# Reading an antibody interface on glutaredoxin

The surface this antibody Fv covers on glutaredoxin, a small redox protein, runs from a helix through an exposed aspartate–tryptophan loop to a strand and its neighbouring helices. The heavy chain mostly takes the first helix and the loop, while the light chain covers much of the strand side. The structures and binding effects here are all model predictions, so experiments might show something different.

Target: MTDAVQQRIADIVNGNDVVLFMKGTPLFPQCGFSSRAIAILEHLGVAYDSVDVLQDQAIRQGIKAFSDWPTIPQLYVKGEFVGGSDIMMEMYEAGELQQLMADQGVAAAN

Starting Fv: VH: QVQLVQSGAEVKKPGSSVKVSCKASGGSFSNLNVHWVRQAPGQGLEWIGRISPEYGLTNYNQKFKGRATITADKSTSTAYMELSSLRSEDTAVYYCARRPLELPGILIYWGQGTLVTVSS VL: QIQLTQSPSSLSASVGDRVTITCSASSSVLFVYWYQQKPGKAPKAWIYYTKTLNSGVPSRFSGSGSGTDYTLTISSLQPEDFATYYCQQNRSHQRTFGGGTKVEIK

This is the structural model for those sequences.
């Protein structure tokens, strides 16, 4: 696995301001946790990229080791792991996720 | 639910090596990393490195690269940290630690600590 | 590797006092985490994500900050709060801790 997969993940999270690793796609999420994470990002109105881990088993396994986080979805902002679905919801309800995106200068979705 | 039990205190001579064990119970061993943190007497906390037991992936504090080796044995749910070329400055309590499934970034489960004394 | 500088290194205060501990990072981080440690014991997770109290942490504790400057505040110091407090960050898979702040009760 190891260095090549970790480098691919690093390139993805560092090359994009907001990345969600999820099961499925934003139009067709494949689990409730991924569906909730997408809904939060849509309500925030920020530009983001998504990676469907069901299409890449190496990424699916590698992302868990990369973040030290055993579950999907996983949100990255400016290359740093923020959390999964429950953390995203808690931060969103408290206004903290909105503030984080503003503090980091994340672009609005178009 | 998660418990981490470490091996007993050790006294070592400069130039030797020490290997500390950390046995996990009360949860899945393979899912989360095992971290190693040390604390010299009267000093602060210092991260040594971590291992992903499922994948064998390791990261080390650059300060310890080349001297520290972290391994895991999934069949016994035990992680190990070996520190070579010991010096008196390596005298410390060595902790293993893990984070919970639901919270990233914070180490909640800690072993009881292992005192390693390096003296001539 | 990001260095965390805590200030003060130690302080002595009376029960009921407001106590503030600072943690300055050598470069910007996303979050800071706090631990409480009492003599002879392993550290306890105290505050995560800069401001969220861990389960069982009294509401007199609070965390704040962003970028490079973070604080832990105890609004009304209690006898059980004497301990050493450490901040931590883990950006770029290089976890570092502050040097600690020892809080003593007069």

Numbering is sequential along each chain, with no antibody scheme applied. Each design is compared with the parent sequence, meaning the best one so far.

## CDR-H3 and the Asp68 loop

Heavy-chain Arg99His is predicted to be very damaging. In the parent sequence, this CDR-H3 arginine forms a salt bridge with target Asp68, hydrogen-bonds to its backbone and lies against both Asp68 and Trp69. Histidine is shorter and mostly neutral, so it probably cannot cover all those jobs. The variant has no reliably modelled binding pose.

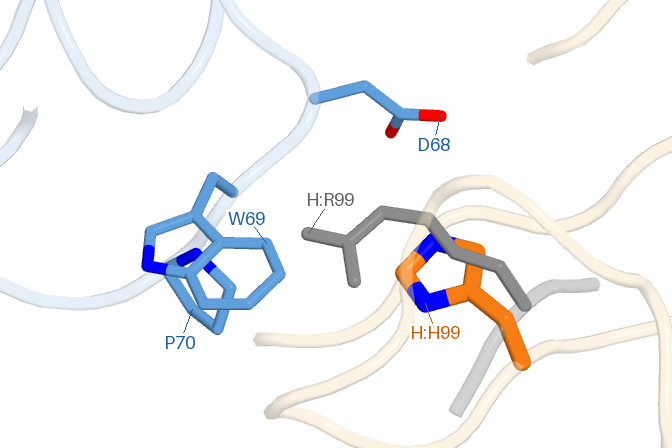
Heavy-chain Arg99His, with the old side chain in gray, the new one in orange and target Asp68, Trp69 and Pro70 in blue. The close-ups each come from a single predicted structure, whose polar contacts are dashed; the text goes by what most predictions agree on, which may be fewer bonds.

Heavy-chain Arg99Glu also ranks far worse. No dependable complex emerges, but the chemistry suggests a reason: the positive partner of target Asp68 becomes a second carboxylate, which should repel it.

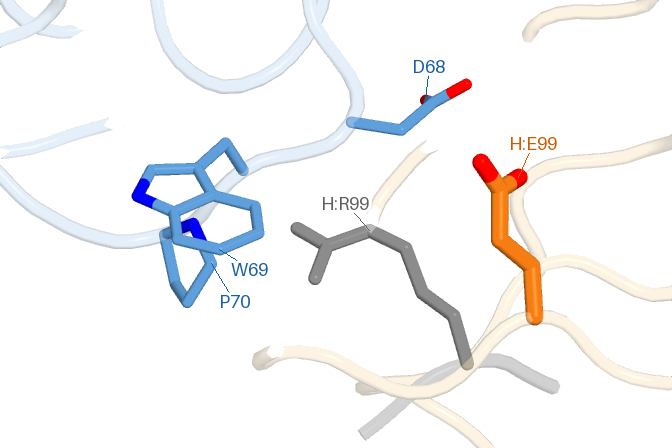
Heavy-chain Arg99Glu beside target Asp68, Trp69 and Pro70.

## The flanking helices and the central patch

Heavy-chain Tyr55Ile/light-chain Lys51Gly is a large predicted loss. The CDR-H2 tyrosine rests against target Met1, Gln61 and Ala65 and hydrogen-bonds to Gln61, while the CDR-L2 lysine touches target Glu96. Isoleucine lacks the ring and hydroxyl, and glycine removes the side chain altogether. With two simultaneous mutations and an uncertain pose, neither can be singled out.

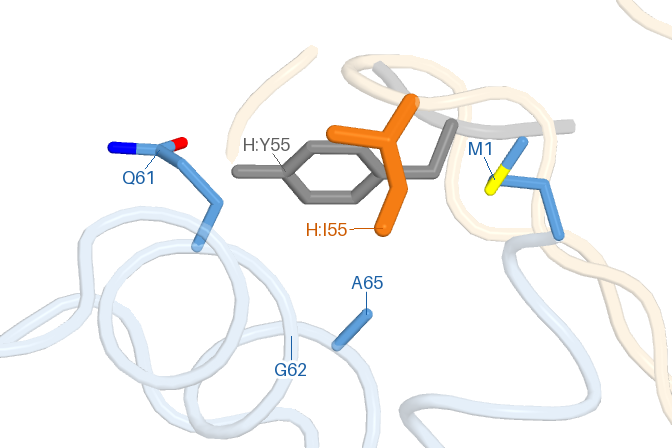
Heavy-chain Tyr55Ile near target Met1, Gln61, Gly62 and Ala65.

Heavy-chain Pro104Met scores far below the parent sequence. This CDR-H3 proline sits against a hydrophobic patch made of target Trp69, Phe81 and Ile87. Methionine is hydrophobic too, yet the variant cannot be placed with confidence. Proline's compact shape, or its restraint on the loop backbone, may matter as much as its nonpolar character.

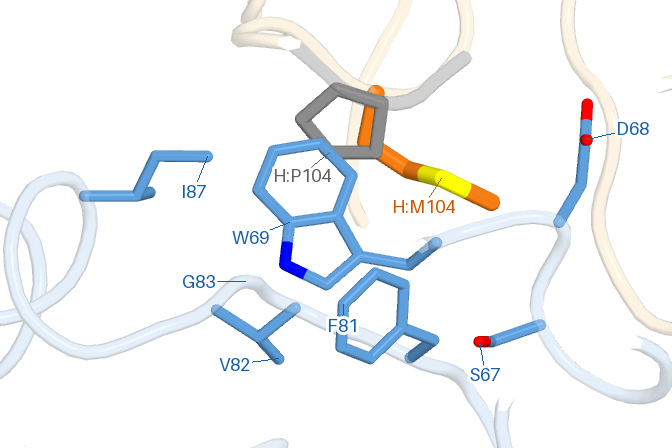
Heavy-chain Pro104Met among target residues including Trp69, Phe81 and Ile87.

## CDR-L3 and CDR-H2

Light-chain Arg91Leu is predicted to be very harmful. The CDR-L3 arginine lies against target Glu80, and where leucine would sit is unresolved. Although no salt bridge is modelled in the parent sequence, losing a positive charge beside an acidic residue is a plausible cost.

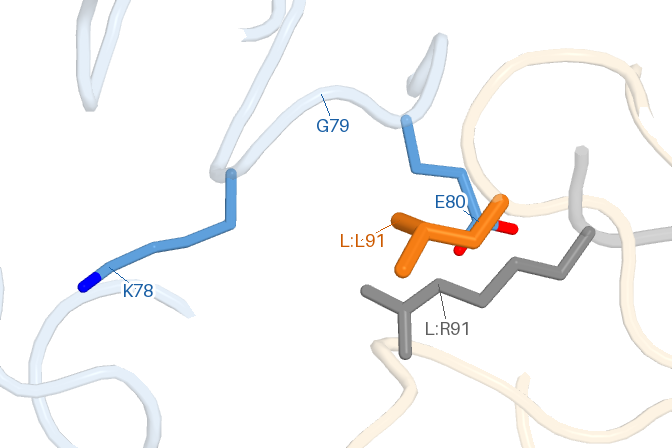
Light-chain Arg91Leu beside target Lys78, Gly79 and Glu80.

Heavy-chain Leu57Arg ranks far worse. The CDR-H2 leucine contacts target Gln6 and Ala65, both in helices, and the arginine variant yields no trustworthy pose. A flexible, charged side chain may be a poor match for a surface with no acidic partner among those contacts.

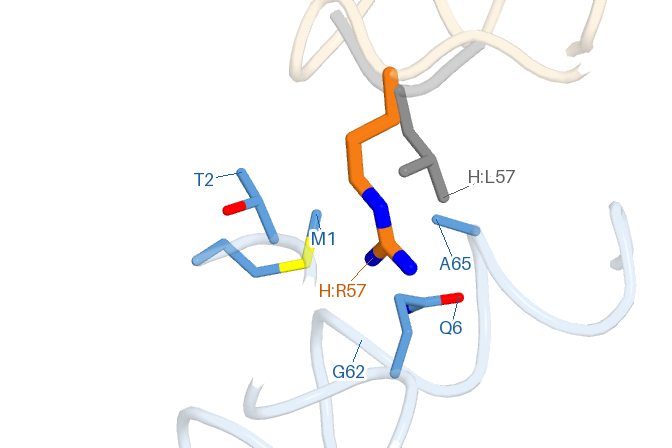
Heavy-chain Leu57Arg, overlaid on the parent's pose, near target Met1, Thr2, Gln6, Gly62 and Ala65.

Heavy-chain Leu57Tyr/Glu102Asp is a predicted gain, and both mutations enter the parent sequence. Tyr57 keeps the contact with target Ala65 and meets Thr2 and Gly62 in place of Gln6, which now hydrogen-bonds to heavy-chain Arg50. In CDR-H3, residue 102 only grazes target Trp69 and Ile87, before and after. A broad ring lying over small residues is an appealing explanation, but neither mutation is tested alone, so the credit belongs to the pair.

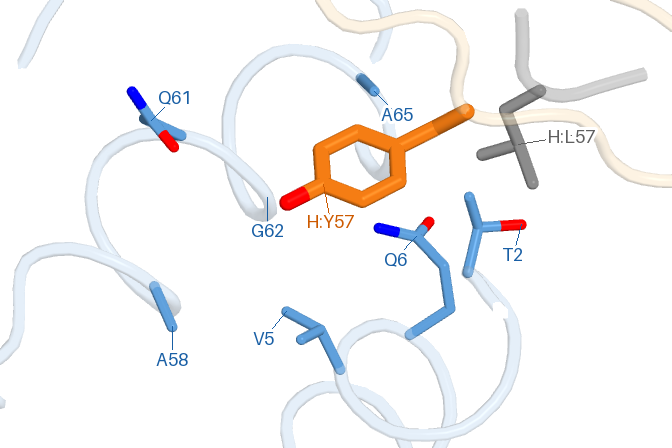
Heavy-chain Leu57Tyr with nearby target residues including Thr2, Gln6, Gly62 and Ala65.

Heavy-chain Tyr57Arg/light-chain Phe31Leu scores far below this new parent sequence. It removes two aromatic rings, one against target Thr2, Gly62 and Ala65, the other reaching from CDR-L1 to target Val82 and Leu100. The replacement contacts are unknown because the pose is unreliable. The result agrees with the earlier arginine at heavy-chain position 57, though either mutation could contribute.

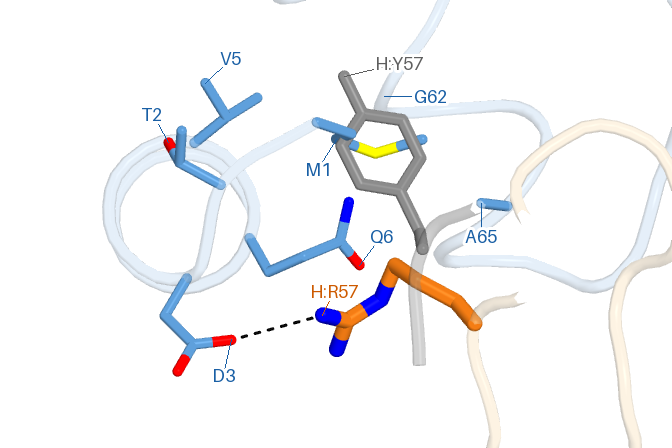
Heavy-chain Tyr57Arg near target residues including Thr2, Asp3, Gln6, Gly62 and Ala65.

## Along the Glu80–Val82 strand

Light-chain Phe31Ile, on its own, is predicted to be very damaging. Phenylalanine spans target Val82 on the strand and Leu100 on a helix, whereas the isoleucine variant has no convincing placement. A shorter, beta-branched side chain probably cannot bridge the same nonpolar surface.

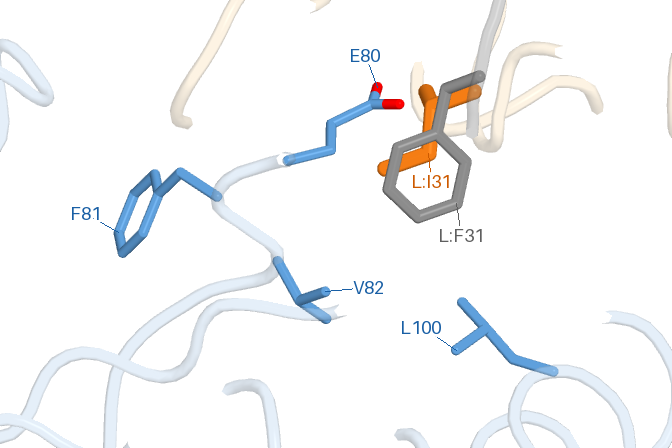
Light-chain Phe31Ile beside target Glu80, Phe81, Val82 and Leu100.

Heavy-chain Pro104Glu brings a large predicted loss, again without a settled pose. Putting a carboxylate where proline meets target Trp69, Phe81 and Ile87 would mean stripping water from a charge. Since uncharged methionine also fares badly, though, the shared problem may be the loss of proline's shape and rigidity.

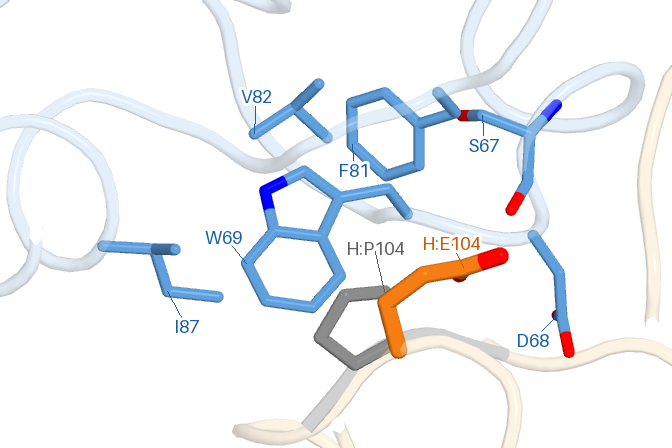
Heavy-chain Pro104Glu with target residues including Asp68, Trp69, Phe81 and Ile87.

Light-chain Arg91Lys ranks better and is carried forward. In the current parent sequence, arginine hydrogen-bonds to the backbone of target Lys78 and leans on Lys78 and Glu80. Lysine keeps the hydrogen bond and the Glu80 contact but loses the packing against Lys78. Elsewhere, heavy-chain Tyr57 picks up target Met1. These shifts do not clearly explain the gain, although the contrast with leucine suggests that a positive hydrogen-bond donor suits this spot.

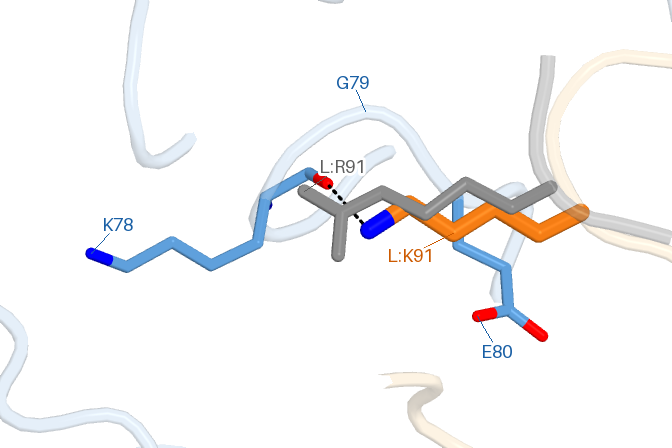
Light-chain Arg91Lys beside target Lys78, Gly79 and Glu80.

Light-chain Leu30Tyr is predicted to be strongly harmful. This CDR-L1 leucine nestles among target Val77, Glu80, Leu100 and Gln104, and its backbone hydrogen-bonds to Glu80. The variant gives no reliable complex to inspect, but tyrosine may be too bulky for the space, and making room could disturb that backbone bond.

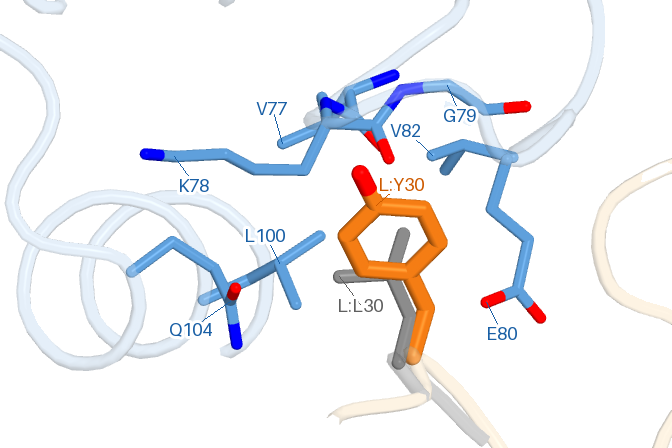
Light-chain Leu30Tyr, overlaid on the parent's pose, among target residues including Val77, Glu80, Leu100 and Gln104.

## Around Asp68 and the adjoining surface

Heavy-chain Asn33Thr is predicted to be advantageous and joins the parent sequence. The CDR-H1 asparagine touches target Asp68 and, at this stage, hydrogen-bonds to it through its own backbone. Threonine keeps the contact and bonds through its side chain, so its short hydroxyl may be a better-placed donor. The wider interface shifts too: heavy-chain Tyr55 trades packing against target Gln61 for Lys64, heavy-chain Tyr57 gains target Gln6, and light-chain Phe31 regains target Leu100. The benefit may therefore be partly indirect.

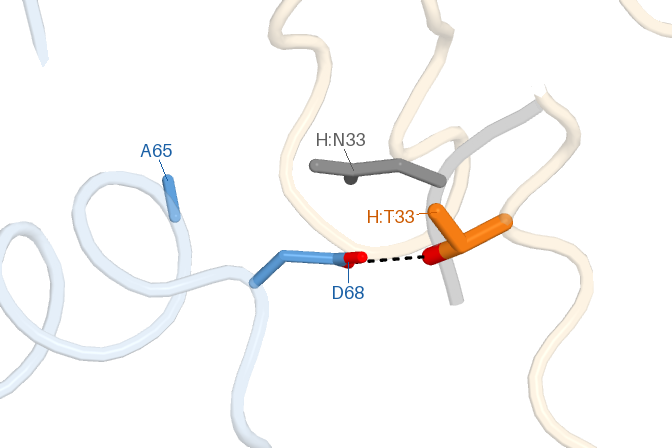
Heavy-chain Asn33Thr beside target Ala65 and Asp68.

Heavy-chain Pro104Glu/light-chain Leu30Tyr ranks far worse. It gives up both the proline against target Trp69, Phe81 and Ile87 and the leucine among target Val77, Glu80, Leu100 and Gln104, leaving no credible pose. Each mutation is a large predicted loss alone, and combining them in the improved background brings no rescue.

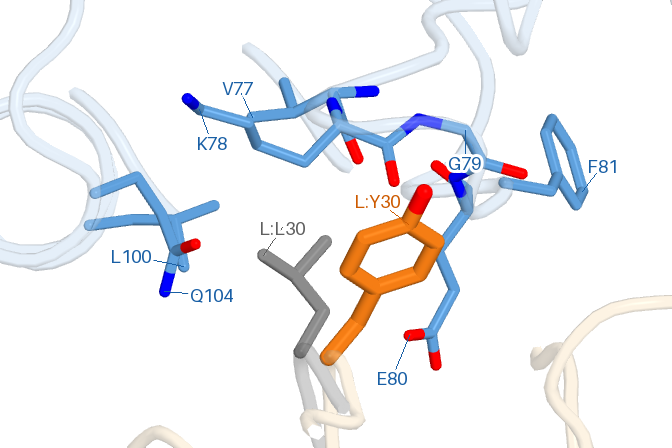
Light-chain Leu30Tyr from the double mutant, overlaid on the parent's pose, near target Val77, Glu80, Phe81, Leu100 and Gln104.

Heavy-chain Arg99Tyr scores far below the parent sequence. Arginine still holds target Asp68 by a salt bridge and a hydrogen bond to its backbone, while lying against Trp69. Tyrosine could in principle pack and donate a hydrogen bond, but its placement is uncertain, and it cannot supply the charge.

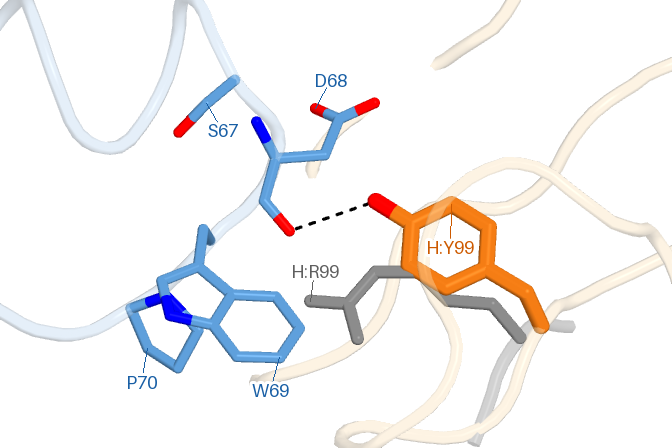
Heavy-chain Arg99Tyr beside target Ser67, Asp68, Trp69 and Pro70.

Heavy-chain His35Tyr/Arg99Trp is a large predicted loss as well. Here the new contacts can be read. In CDR-H1, Tyr35 hydrogen-bonds to target Asp68, which the parent's histidine only brushes. Trp99 lies against target Asp68 and Trp69, but arginine's salt bridge and its bond to the Asp68 backbone are gone. Losing those is the likely cost, given the other mutations at position 99, although the effect of His35Tyr alone is unknown.

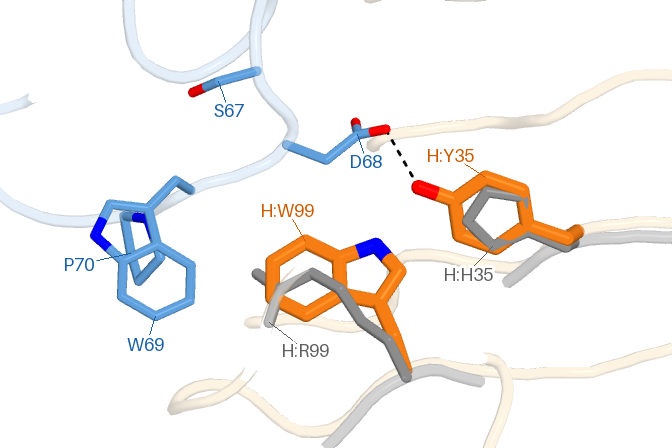
Heavy-chain His35Tyr/Arg99Trp beside target Ser67, Asp68, Trp69 and Pro70.

## The interface as a whole

The best design combines heavy-chain Asn33Thr/Leu57Tyr/Glu102Asp with light-chain Arg91Lys. It ranks far better than the starting Fv, and its interface is predicted with confidence.

Best sequence: VH: QVQLVQSGAEVKKPGSSVKVSCKASGGSFSNLTVHWVRQAPGQGLEWIGRISPEYGYTNYNQKFKGRATITADKSTSTAYMELSSLRSEDTAVYYCARRPLDLPGILIYWGQGTLVTVSS VL: QIQLTQSPSSLSASVGDRVTITCSASSSVLFVYWYQQKPGKAPKAWIYYTKTLNSGVPSRFSGSGSGTDYTLTISSLQPEDFATYYCQQNKSHQRTFGGGTKVEIK

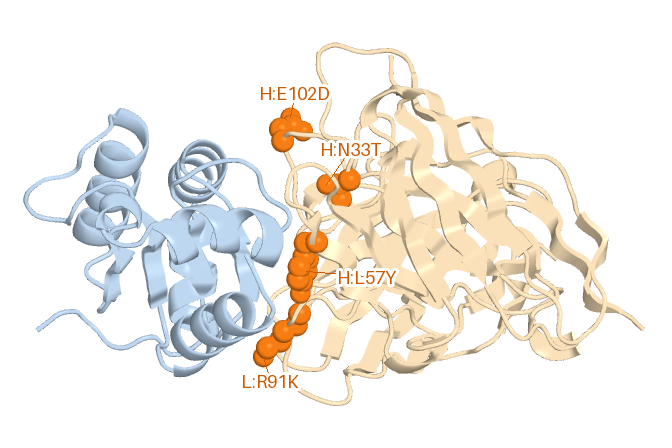
The whole complex, with glutaredoxin in pale blue, the Fv in pale orange and side chains that differ from the start as orange spheres.

The predictions favor surrounding target Asp68 with positive charge and hydrogen-bond donors. Heavy-chain Arg99 is preferred over every replacement tried, and Thr33 over asparagine. In the best design, heavy-chain Arg50 also forms a salt bridge with Asp68. Bonds to the target backbone come from that same arginine (to Ala65), light-chain Tyr49 (to Val82) and light-chain His93 (to Phe66), though these positions are untested.

On the hydrophobic surfaces, the predictions favor particular shapes: heavy-chain Pro104 against target Trp69, Phe81 and Ile87, light-chain Leu30 by target Val77 and Leu100, and light-chain Phe31 across target Val82, Met91 and Leu100. Beside target Glu80, they favor a positive residue at light-chain position 91, with lysine ahead of arginine. Over target Ala65, they lean toward tyrosines at heavy-chain positions 55 and 57, though that evidence comes from paired mutations.

The predictions argue against removing the positive charges beside target Asp68 and Glu80, putting arginine at heavy-chain position 57, and replacing heavy-chain Pro104. They also warn against treating hydrophobic side chains as interchangeable, since a larger ring at light-chain position 30 and a smaller branched residue at light-chain position 31 both bring large predicted losses.